Scientist: The nanobody covers a patch of strands and loops on Cysteine-rich DPF motif domain-containing protein 1, from an unclassified member of the Closterium peracerosum-strigosum-littorale complex.

Target: MDSGVDKVVPEKASRGTIFTCNLCKLEARFDYLGRRPPFAPHIAFLEDGYICRDPFGSSSSSQRPLFLGSACSLCHATVCCSLSCSFFFAKRFCLPCARQNVAAFCPEAQAELLKALGAKP

Starting nanobody: EVQLVESGGGLVQPGGSLRLSCAASGRSSSFLLVGWFRQAPGKGRELVASILVLQGSTYYPDSVEGRFTISRDNAKRMVYLQMNSLRAEDTAVYYCAAAGFGRSPPNPVYWGQGTQVTVSS

Backbone model:
Amino acid sequence: MDSGVDKVVPEKASRGTIFTCNLCKLEARFDYLGRRPPFAPHIAFLEDGYICRDPFGSSSSSQRPLFLGSACSLCHATVCCSLSCSFFFAKRFCLPCARQNVAAFCPEAQAELLKALGAKP
Amino acid sequence: EVQLVESGGGLVQPGGSLRLSCAASGRSSSFLLVGWFRQAPGKGRELVASILVLQGSTYYPDSVEGRFTISRDNAKRMVYLQMNSLRAEDTAVYYCAAAGFGRSPPNPVYWGQGTQVTVSS
């Protein structure tokens, strides 16, 4: 019962609320925007994002919430977490922004990005 | 409207293997989550494998971990369940399930008709 803000309006937030990926145009209803969904209090995601309840779980006190995506840290476009659309290393970047800014990432992140793009050494 | 059709069930000896297939037809829709459920006579339907479409993460309950593998082929709109080291207790009707996209809660779940798997010597 510690954060009333996280409990504010999950019912209203879920009514007609649609996540849309700016790259692949995937649309999905989401139930919560943040990183600590109240319907799965034992889970904290690494970033604030668009989260929906487990579609296969309807009556459990424990659910496996789905993380749909979040905003690109550079251009702020909403992108899904598919490896075709975004890259996550500490923060989320849409794939176009990640590609344009490869040199700005630390070497470890550059290596991970190149793996995600399927590039050869 | 989405239709799911399972195939690949049958009779197999203990220790054997089967590969189930699930064909998705209908309008070009993407899924959030795809999975396989099973239902033995007189028992409830239980999830045995799922895959989160956006990131490719898989889930298996302990009863099938290491023996069952879910996979998918997006180009063919197919989902597969490879079942190895089958046991008598794996005997059930197996159902393909997919969570689609909706504008109202909850996101819709589509079900196949089921395919029988019987493990018997």
């Amino acid at each position: 019962m510690d954060s009333g803000v996280d409990k504010v309006v999950p019912e209203k937030a879920s009514r007609g609320t649609i996540f849309t990926c700016n790259l692949c145009k995937l649309e999905a209803r989401f139930d919560y925007l943040g990183r600590r969904p109240p319907f799965a209090p034992h889970i904290a995601f690494l970033e604030d994002g668009y989260i929906c309840r487990d579609p296969f779980g309807s009556s459990s006190s424990s659910q496996r919430p789905l993380f749909l995506g979040s905003a690109c840290s550079l251009c702020h476009a909403t992108v899904c977490c598919s490896l075709s659309c975004s890259f996550f290393f500490a923060k989320r970047f849409c794939l176009p922004c990640a590609r344009q800014n490869v040199a700005a990432f630390c070497p470890e992140a550059q290596a991970e990005l190149l793996k995600a793009l399927g590039a050869k050494p | 409207e989405v239709q799911l059709v399972e195939s690949g069930g049958g009779l197999v000896q203990p220790g054997g293997s089967l590969r189930l297939s699930c064909a998705a037809s209908g309008r070009s829709s993407s899924f959030l989550l795809v999975g396989w459920f099973r239902q033995a006579p007189g028992k409830g339907r239980e999830l045995v494998a799922s895959i989160l479409v956006l990131q490719g993460s898989t889930y298996y309950p302990d009863s099938v971990e290491g023996r069952f593998t879910i996979s998918r082929d997006n180009a063919k709109r197919m989902v597969y369940l490879q079942m190895n080291s089958l046991r008598a207790e794996d005997t059930a009707v197996y159902y393909c399930a997919a969570a689609g996209f909706g504008r109202s809660p909850p996101n819709p779940v589509y079900w196949g008709q089921g395919t029988q798997v019987t493990v018997s010597s």

Both are numbered sequentially, without antibody numbering. What is this surface like?

Colleague: Largely hydrophobic, with the target's Leu26, Pro55, Phe56, Leu66 and Leu68 alongside charged Glu27, Arg29 and Arg64. Every structure and outcome here is computed, not measured.

Scientist: The first trial pairs V34N in CDR1, where valine grazes target Phe56, with L52V in CDR2, where leucine meets target Leu66. Should I expect binding to change?

Colleague: No, predicted binding holds. Both contacts persist, suggesting some tolerance here. The start remains the working design, which only an improvement displaces.

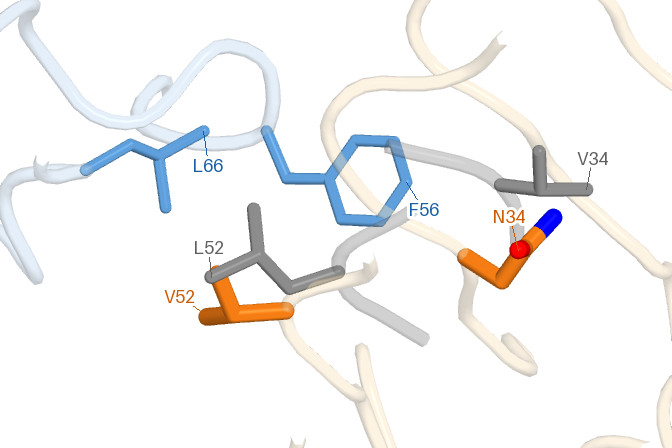
L52V and V34N by target Phe56 and Leu66, with old side chains gray, new ones orange and target residues blue. Only one of the repeated predictions is pictured each time, with dashes for its possible hydrogen bonds; some don't hold up in repeat predictions, and the text doesn't count them.

Scientist: Do L54F, P106N and N107D help or hurt? CDR2's Leu54 touches target Leu26, Leu68 and Cys80 through Ser82. In CDR3, Pro106 brushes target Arg29 and Asn107 hydrogen-bonds to its backbone.

Colleague: Apparently neither, in the prediction. Phe54 keeps only target Leu26, and both CDR3 positions let go. The contacts don't explain this tolerance.

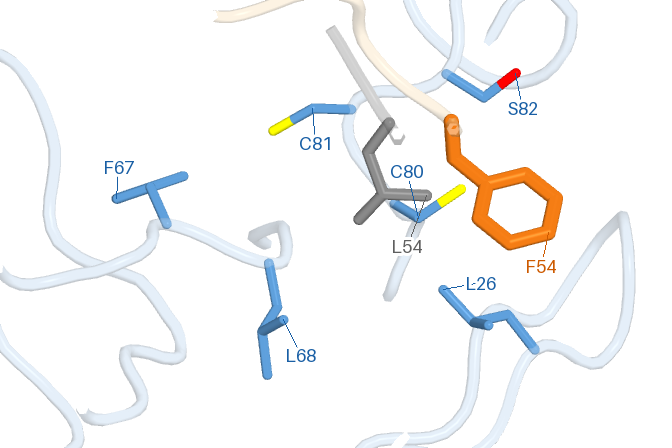
L54F near target Leu26, Leu68 and Cys81.

Scientist: Is L33F with A97L and P105F stronger or weaker? Binder Leu33 and Ala97 meet target Phe56, Leu33 also Pro55, while binder Pro105 touches target Ser14 and Arg29.

Colleague: Predicted to be far weaker, with no reliable pose. Crowding is plausible with three larger side chains, but none is isolated.

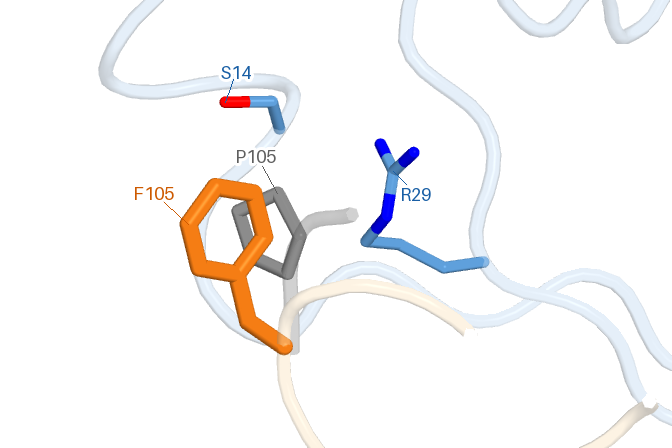
P105F laid onto the earlier pose, near target Ser14 and Arg29.

Scientist: CDR3's Phe101 lies along target Leu26, Glu27 and Ala28, and Pro106 skims target Arg29. Do F101Y and P106Y change binding?

Colleague: The prediction leaves it intact. Both tyrosines keep those contacts, so the ring at 101 apparently accommodates a hydroxyl.

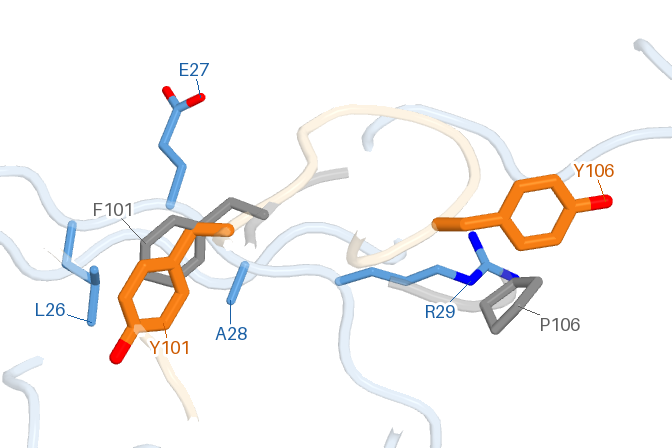
F101Y and P106Y by target Leu26 through Arg29.

Scientist: What about L32R with F101L, at two binder residues touching target Ala28?

Colleague: They spoil predicted binding badly. Arg32 meets target Leu26, Leu101 loses target Leu26 and Glu27, and binder Asn107's hydrogen bond disappears. Charge on a nonpolar surface or the missing ring could be responsible.

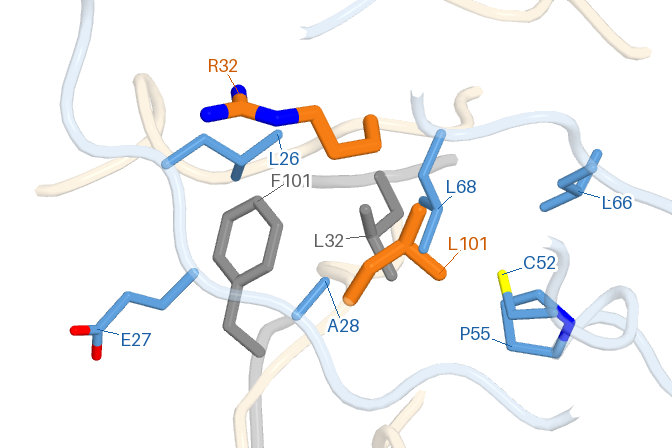
F101L and L32R near target Leu26, Ala28 and Pro55.

Scientist: Is S30G plus P105G stronger or weaker? CDR1's Ser30 has no lasting contact, and Pro105 rests against target Ser14 and Arg29.

Colleague: Stronger, as modelled, so both enter the working design. Gly30 stays clear and Gly105 only grazes target Arg29. Flexibility may let the loops settle differently: binder Leu32 now meets target Leu66 and Leu68.

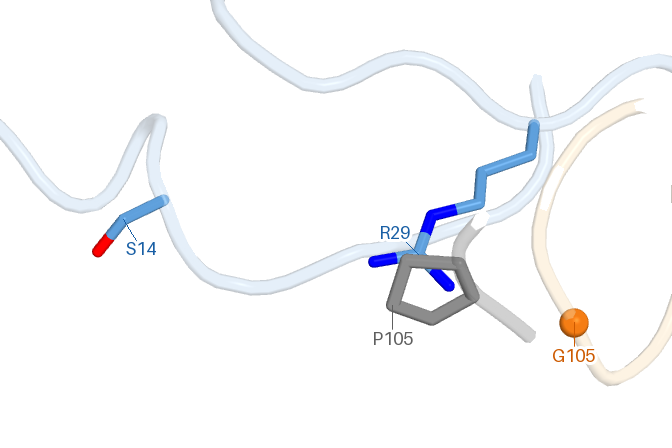
P105G near target Ser14 and Arg29.

Scientist: Should L32I, Q55S and V109I change binding? Binder Leu32 holds those leucines, Gln55 touches target Cys81, and Val109 touches target Pro55 and Phe56.

Colleague: Yes, for the worse, the prediction says. Ile109 keeps its partners, but Ile32 only brushes target Cys52 and Leu66, and Ser55 loses contact. Thinner packing probably costs it.

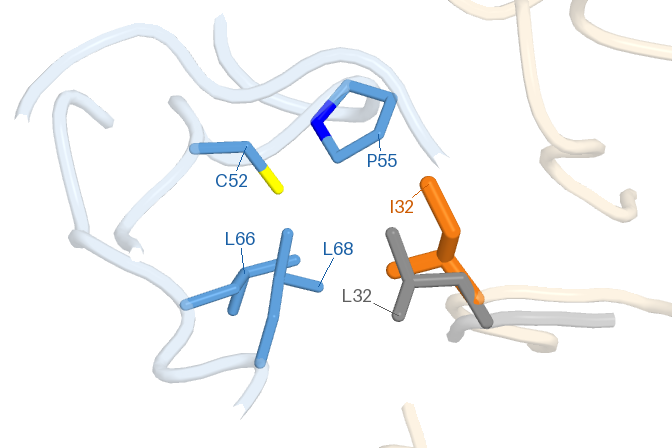
L32I near target Cys52, Leu66 and Leu68.

Scientist: Do L32R, R103K and G105R improve things? Binder Leu32 covers the same leucines, Arg103 forms a salt bridge with target Glu27, and Gly105 skims target Arg29.

Colleague: They tend to spoil predicted binding. Lys103 retains the bridge. Arg105 bonds to target Asp31 and Arg29's backbone, but approaches Arg29's positive charge. Arg32 abandons its leucines for target Leu26. Repulsion or lost packing may outweigh the gains.

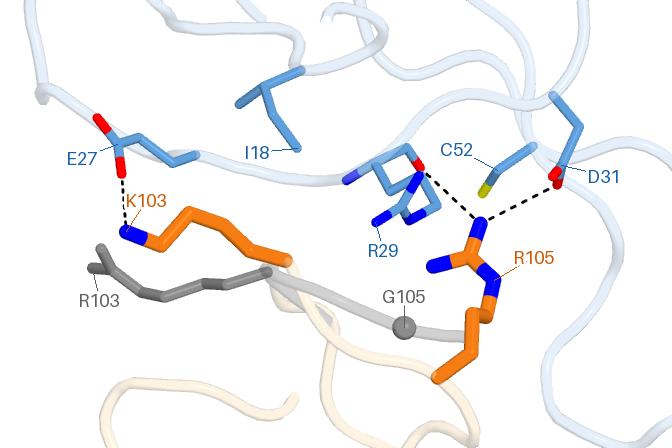
R103K and G105R near target Glu27, Arg29 and Asp31.

Scientist: How does L33M with G35S compare? In CDR1, Leu33 contacts target Pro55, Phe56 and Leu66, and Gly35 just reaches Phe56.

Colleague: Much weaker in the prediction, with no convincing pose. Either could disturb the fit around target Phe56.

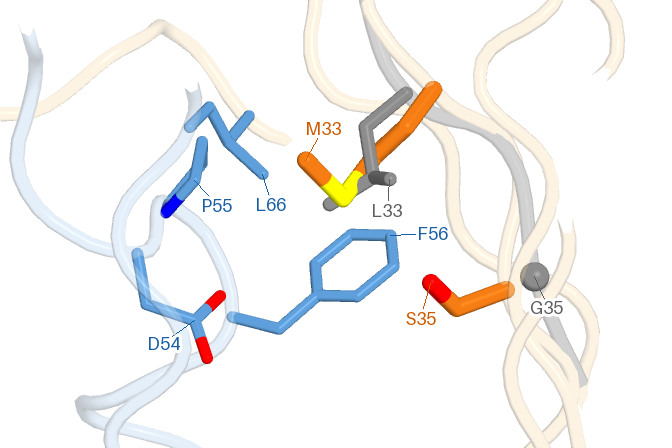
L33M and G35S laid onto the earlier pose, near target Pro55 and Phe56.

Scientist: Should L33F, S104D and N107H alter binding? Binder Leu33 has those same partners, Ser104 has no steady one, and Asn107 grazes target Arg29 and Cys52.

Colleague: Yes, for the better, as computed, and all three carry forward. Phe33 keeps only target Phe56, and Asp104 skims target Ala13 and Arg15. His107 packs against target Arg29 and Cys52 and hydrogen-bonds to Arg29's backbone, which may help. Evidently L33F alone need not destroy the pose.

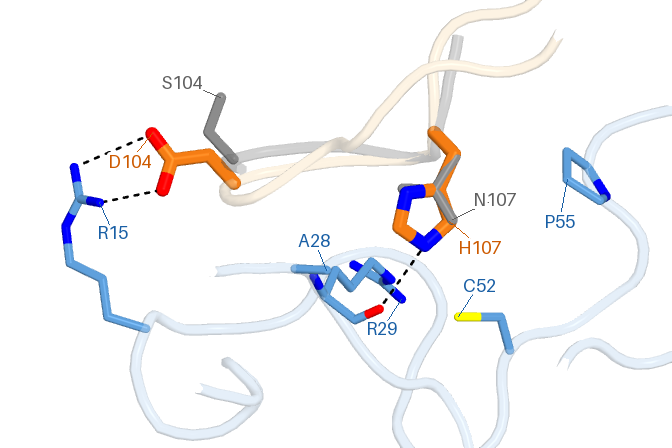
N107H and S104D near target Arg15, Arg29 and Cys52.

Scientist: Do L54G, A99L and G102S help or hurt? Binder Leu54 touches target Leu26, Leu68 and Cys81, Ala99 touches target Pro55 and Phe56, and Gly102 shares a backbone hydrogen bond with target Arg29.

Colleague: They hurt predicted binding severely, leaving no dependable pose. Removing one hydrophobic side chain while enlarging two small residues could leave both a gap and crowding.

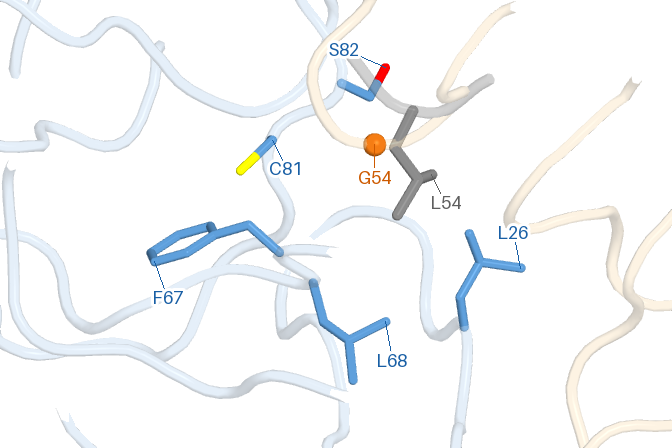
L54G near target Leu26, Leu68 and Cys81.

Scientist: Is F33L with L52F and H107D stronger or weaker? Binder Phe33 meets target Phe56, Leu52 now only brushes target Leu66, and His107 holds target Arg29 and Cys52.

Colleague: Predicted stronger, and all three join the working design. Leu33 regains target Pro55, Phe52 spans target Leu66, Phe67 and Cys81, and Asp107 merely grazes target Arg29. Broader hydrophobic coverage is a likely reason, though the credit is shared.

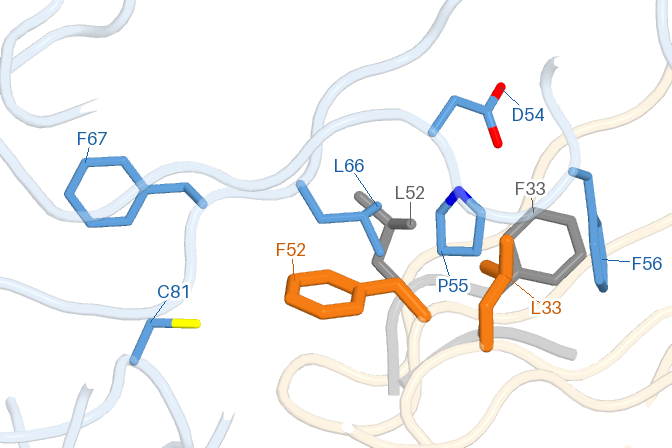
F33L and L52F by target Pro55, Phe56, Leu66, Phe67 and Cys81.

Scientist: Will Q55W, A99M and G102Q change binding? Binder Gln55, Ala99 and Gly102 touch target Cys81, Pro55 and, lightly, Arg29, respectively.

Colleague: For the worse, by a large predicted margin. Each keeps its partner, Gln102 through a backbone hydrogen bond, but binder Leu32 loses target Leu66 and binder Phe52 loses target Cys81. Added bulk may unsettle the neighbors.

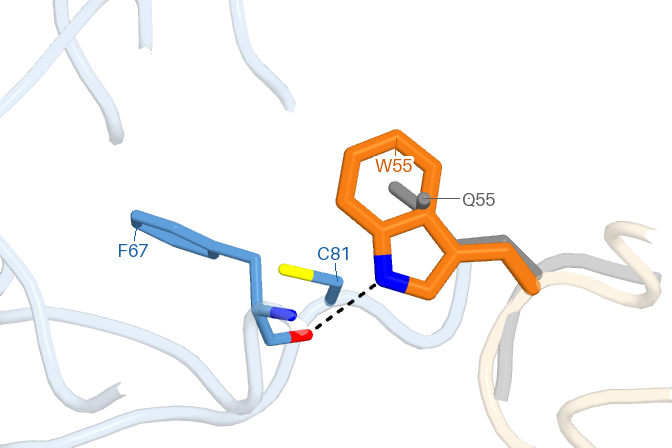
Q55W near target Phe67 and Cys81.

Scientist: Do F52S, G102F and P106Y improve it? Binder Phe52 covers target Leu66, Phe67 and Cys81, while Gly102 and Pro106 skim target Arg29.

Colleague: They tend to spoil modelled binding. Ser52 hardly reaches target Leu66 and Tyr106 loses contact. Phe102 gains target Ile18 and Glu27 through Arg29, but binder Phe101's backbone bond to Arg29 goes. The gains apparently cannot offset the losses.

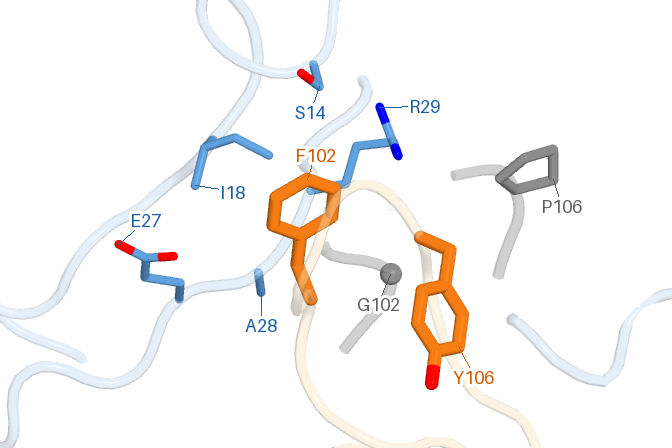
G102F and P106Y near target Ile18, Glu27 and Arg29.

Scientist: How do L32P, L33F and D107G compare? Binder Leu32 meets target Leu66 and Leu68, Leu33 meets target Pro55 and Phe56, and Asp107 brushes target Arg29.

Colleague: Far weaker, by prediction. The pose shifts: Pro32 moves to target Leu26 and Ala28, Phe33 adds target Cys52 and Leu66, and Gly107 still brushes target Arg29. Proline may distort CDR1, though it isn't isolated.

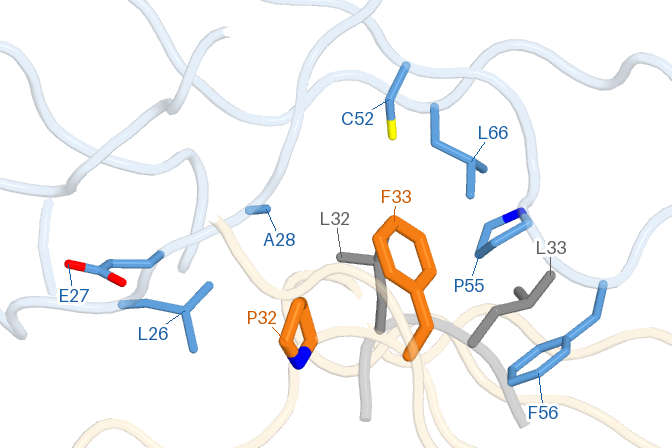
L33F and L32P near target Leu26, Ala28, Phe56 and Leu66.

Scientist: Should F52W and Y59R change binding? Phe52 covers its three partners, and CDR2's Tyr59 packs against and hydrogen-bonds to target Arg64.

Colleague: It is expected to stay about level. Trp52 covers target Leu66 through Leu68 and hydrogen-bonds to Phe67's backbone, while Arg59 puts positive charge beside target Arg64. The effects may cancel.

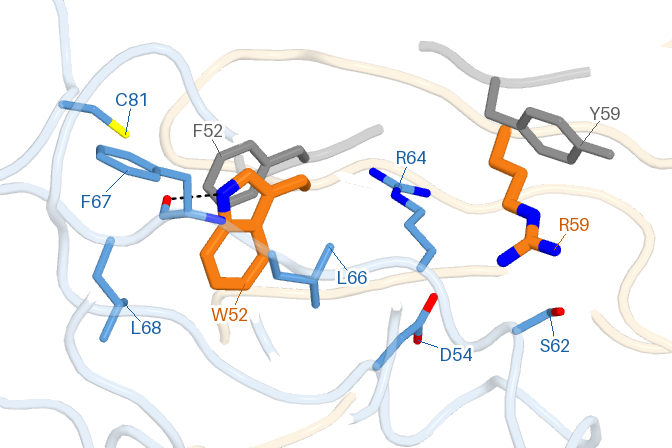
F52W and Y59R near target Arg64, Leu66, Phe67 and Leu68.

Scientist: Do F52L, A98S and D107F help? Binder Phe52 is as before, Ala98 grazes target Phe56, and Asp107 grazes target Arg29.

Colleague: They spoil predicted binding greatly. Leu52 keeps only target Leu66, and Ser98 still grazes target Phe56. Phe107 gains target Arg29, Cys52 and Pro55, but binder Phe101 loses its backbone bond. Reduced coverage at 52 may contribute.

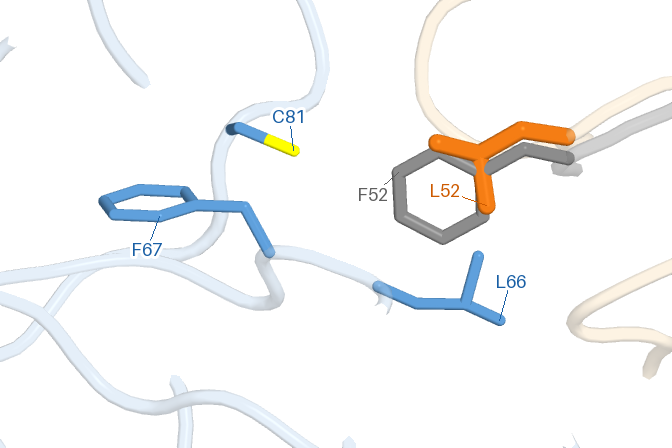
F52L near target Leu66, Phe67 and Cys81.

Scientist: Is G35S with L54H stronger or weaker? Binder Gly35 skims target Phe56, and Leu54 meets target Leu26, Leu68 and Cys81.

Colleague: Far weaker as predicted, without a credible pose. Both G35S variants lose the pose, hinting at little room there, though polar histidine may also suit this hydrophobic patch poorly.

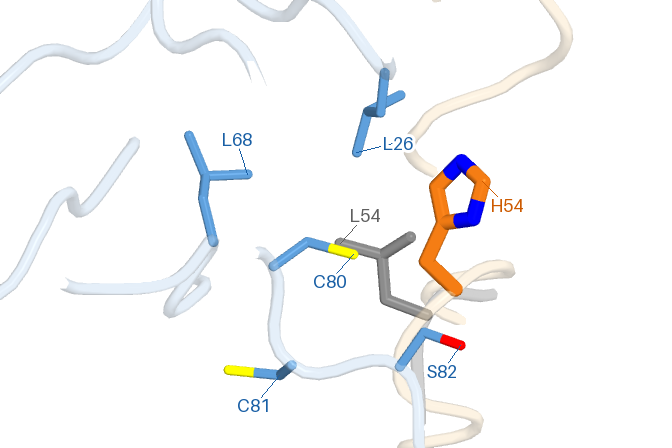
L54H near target Leu26, Leu68 and Cys81.

Scientist: Which design is best overall?

Colleague: The working design carrying S30G, L52F, S104D, P105G and N107D. Its predicted binding is far better than the start's, with a confidently modelled interface.

Final sequence: EVQLVESGGGLVQPGGSLRLSCAASGRSSGFLLVGWFRQAPGKGRELVASIFVLQGSTYYPDSVEGRFTISRDNAKRMVYLQMNSLRAEDTAVYYCAAAGFGRDGPDPVYWGQGTQVTVSS

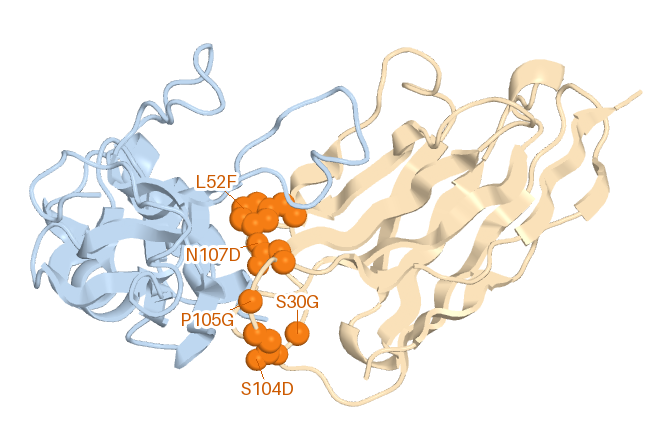
The final complex, target pale blue and binder pale orange, with side chains differing from the start as orange spheres.

Scientist: So what does this target want?

Colleague: The predictions favor enclosing target Phe56 with binder Leu33, Phe37, Leu47, Ser50, Ala97 and Val109. On the target's leucine-rich patch, they favor leucine at binder position 32, an aromatic ring at 52 and a hydrophobic side chain at 54. Along target Leu26 through Arg29, they favor an aromatic at binder 101, a positive charge at 103 for Glu27, and glycine at 105, which arrives together with Gly30. Binder Tyr59 suits target Arg64.

They argue against replacing binder Leu32, stripping Leu54's side chain, or enlarging Gly35, Ala99 or Gly102. Each of those replacements comes with others, so the individual blame remains an inference.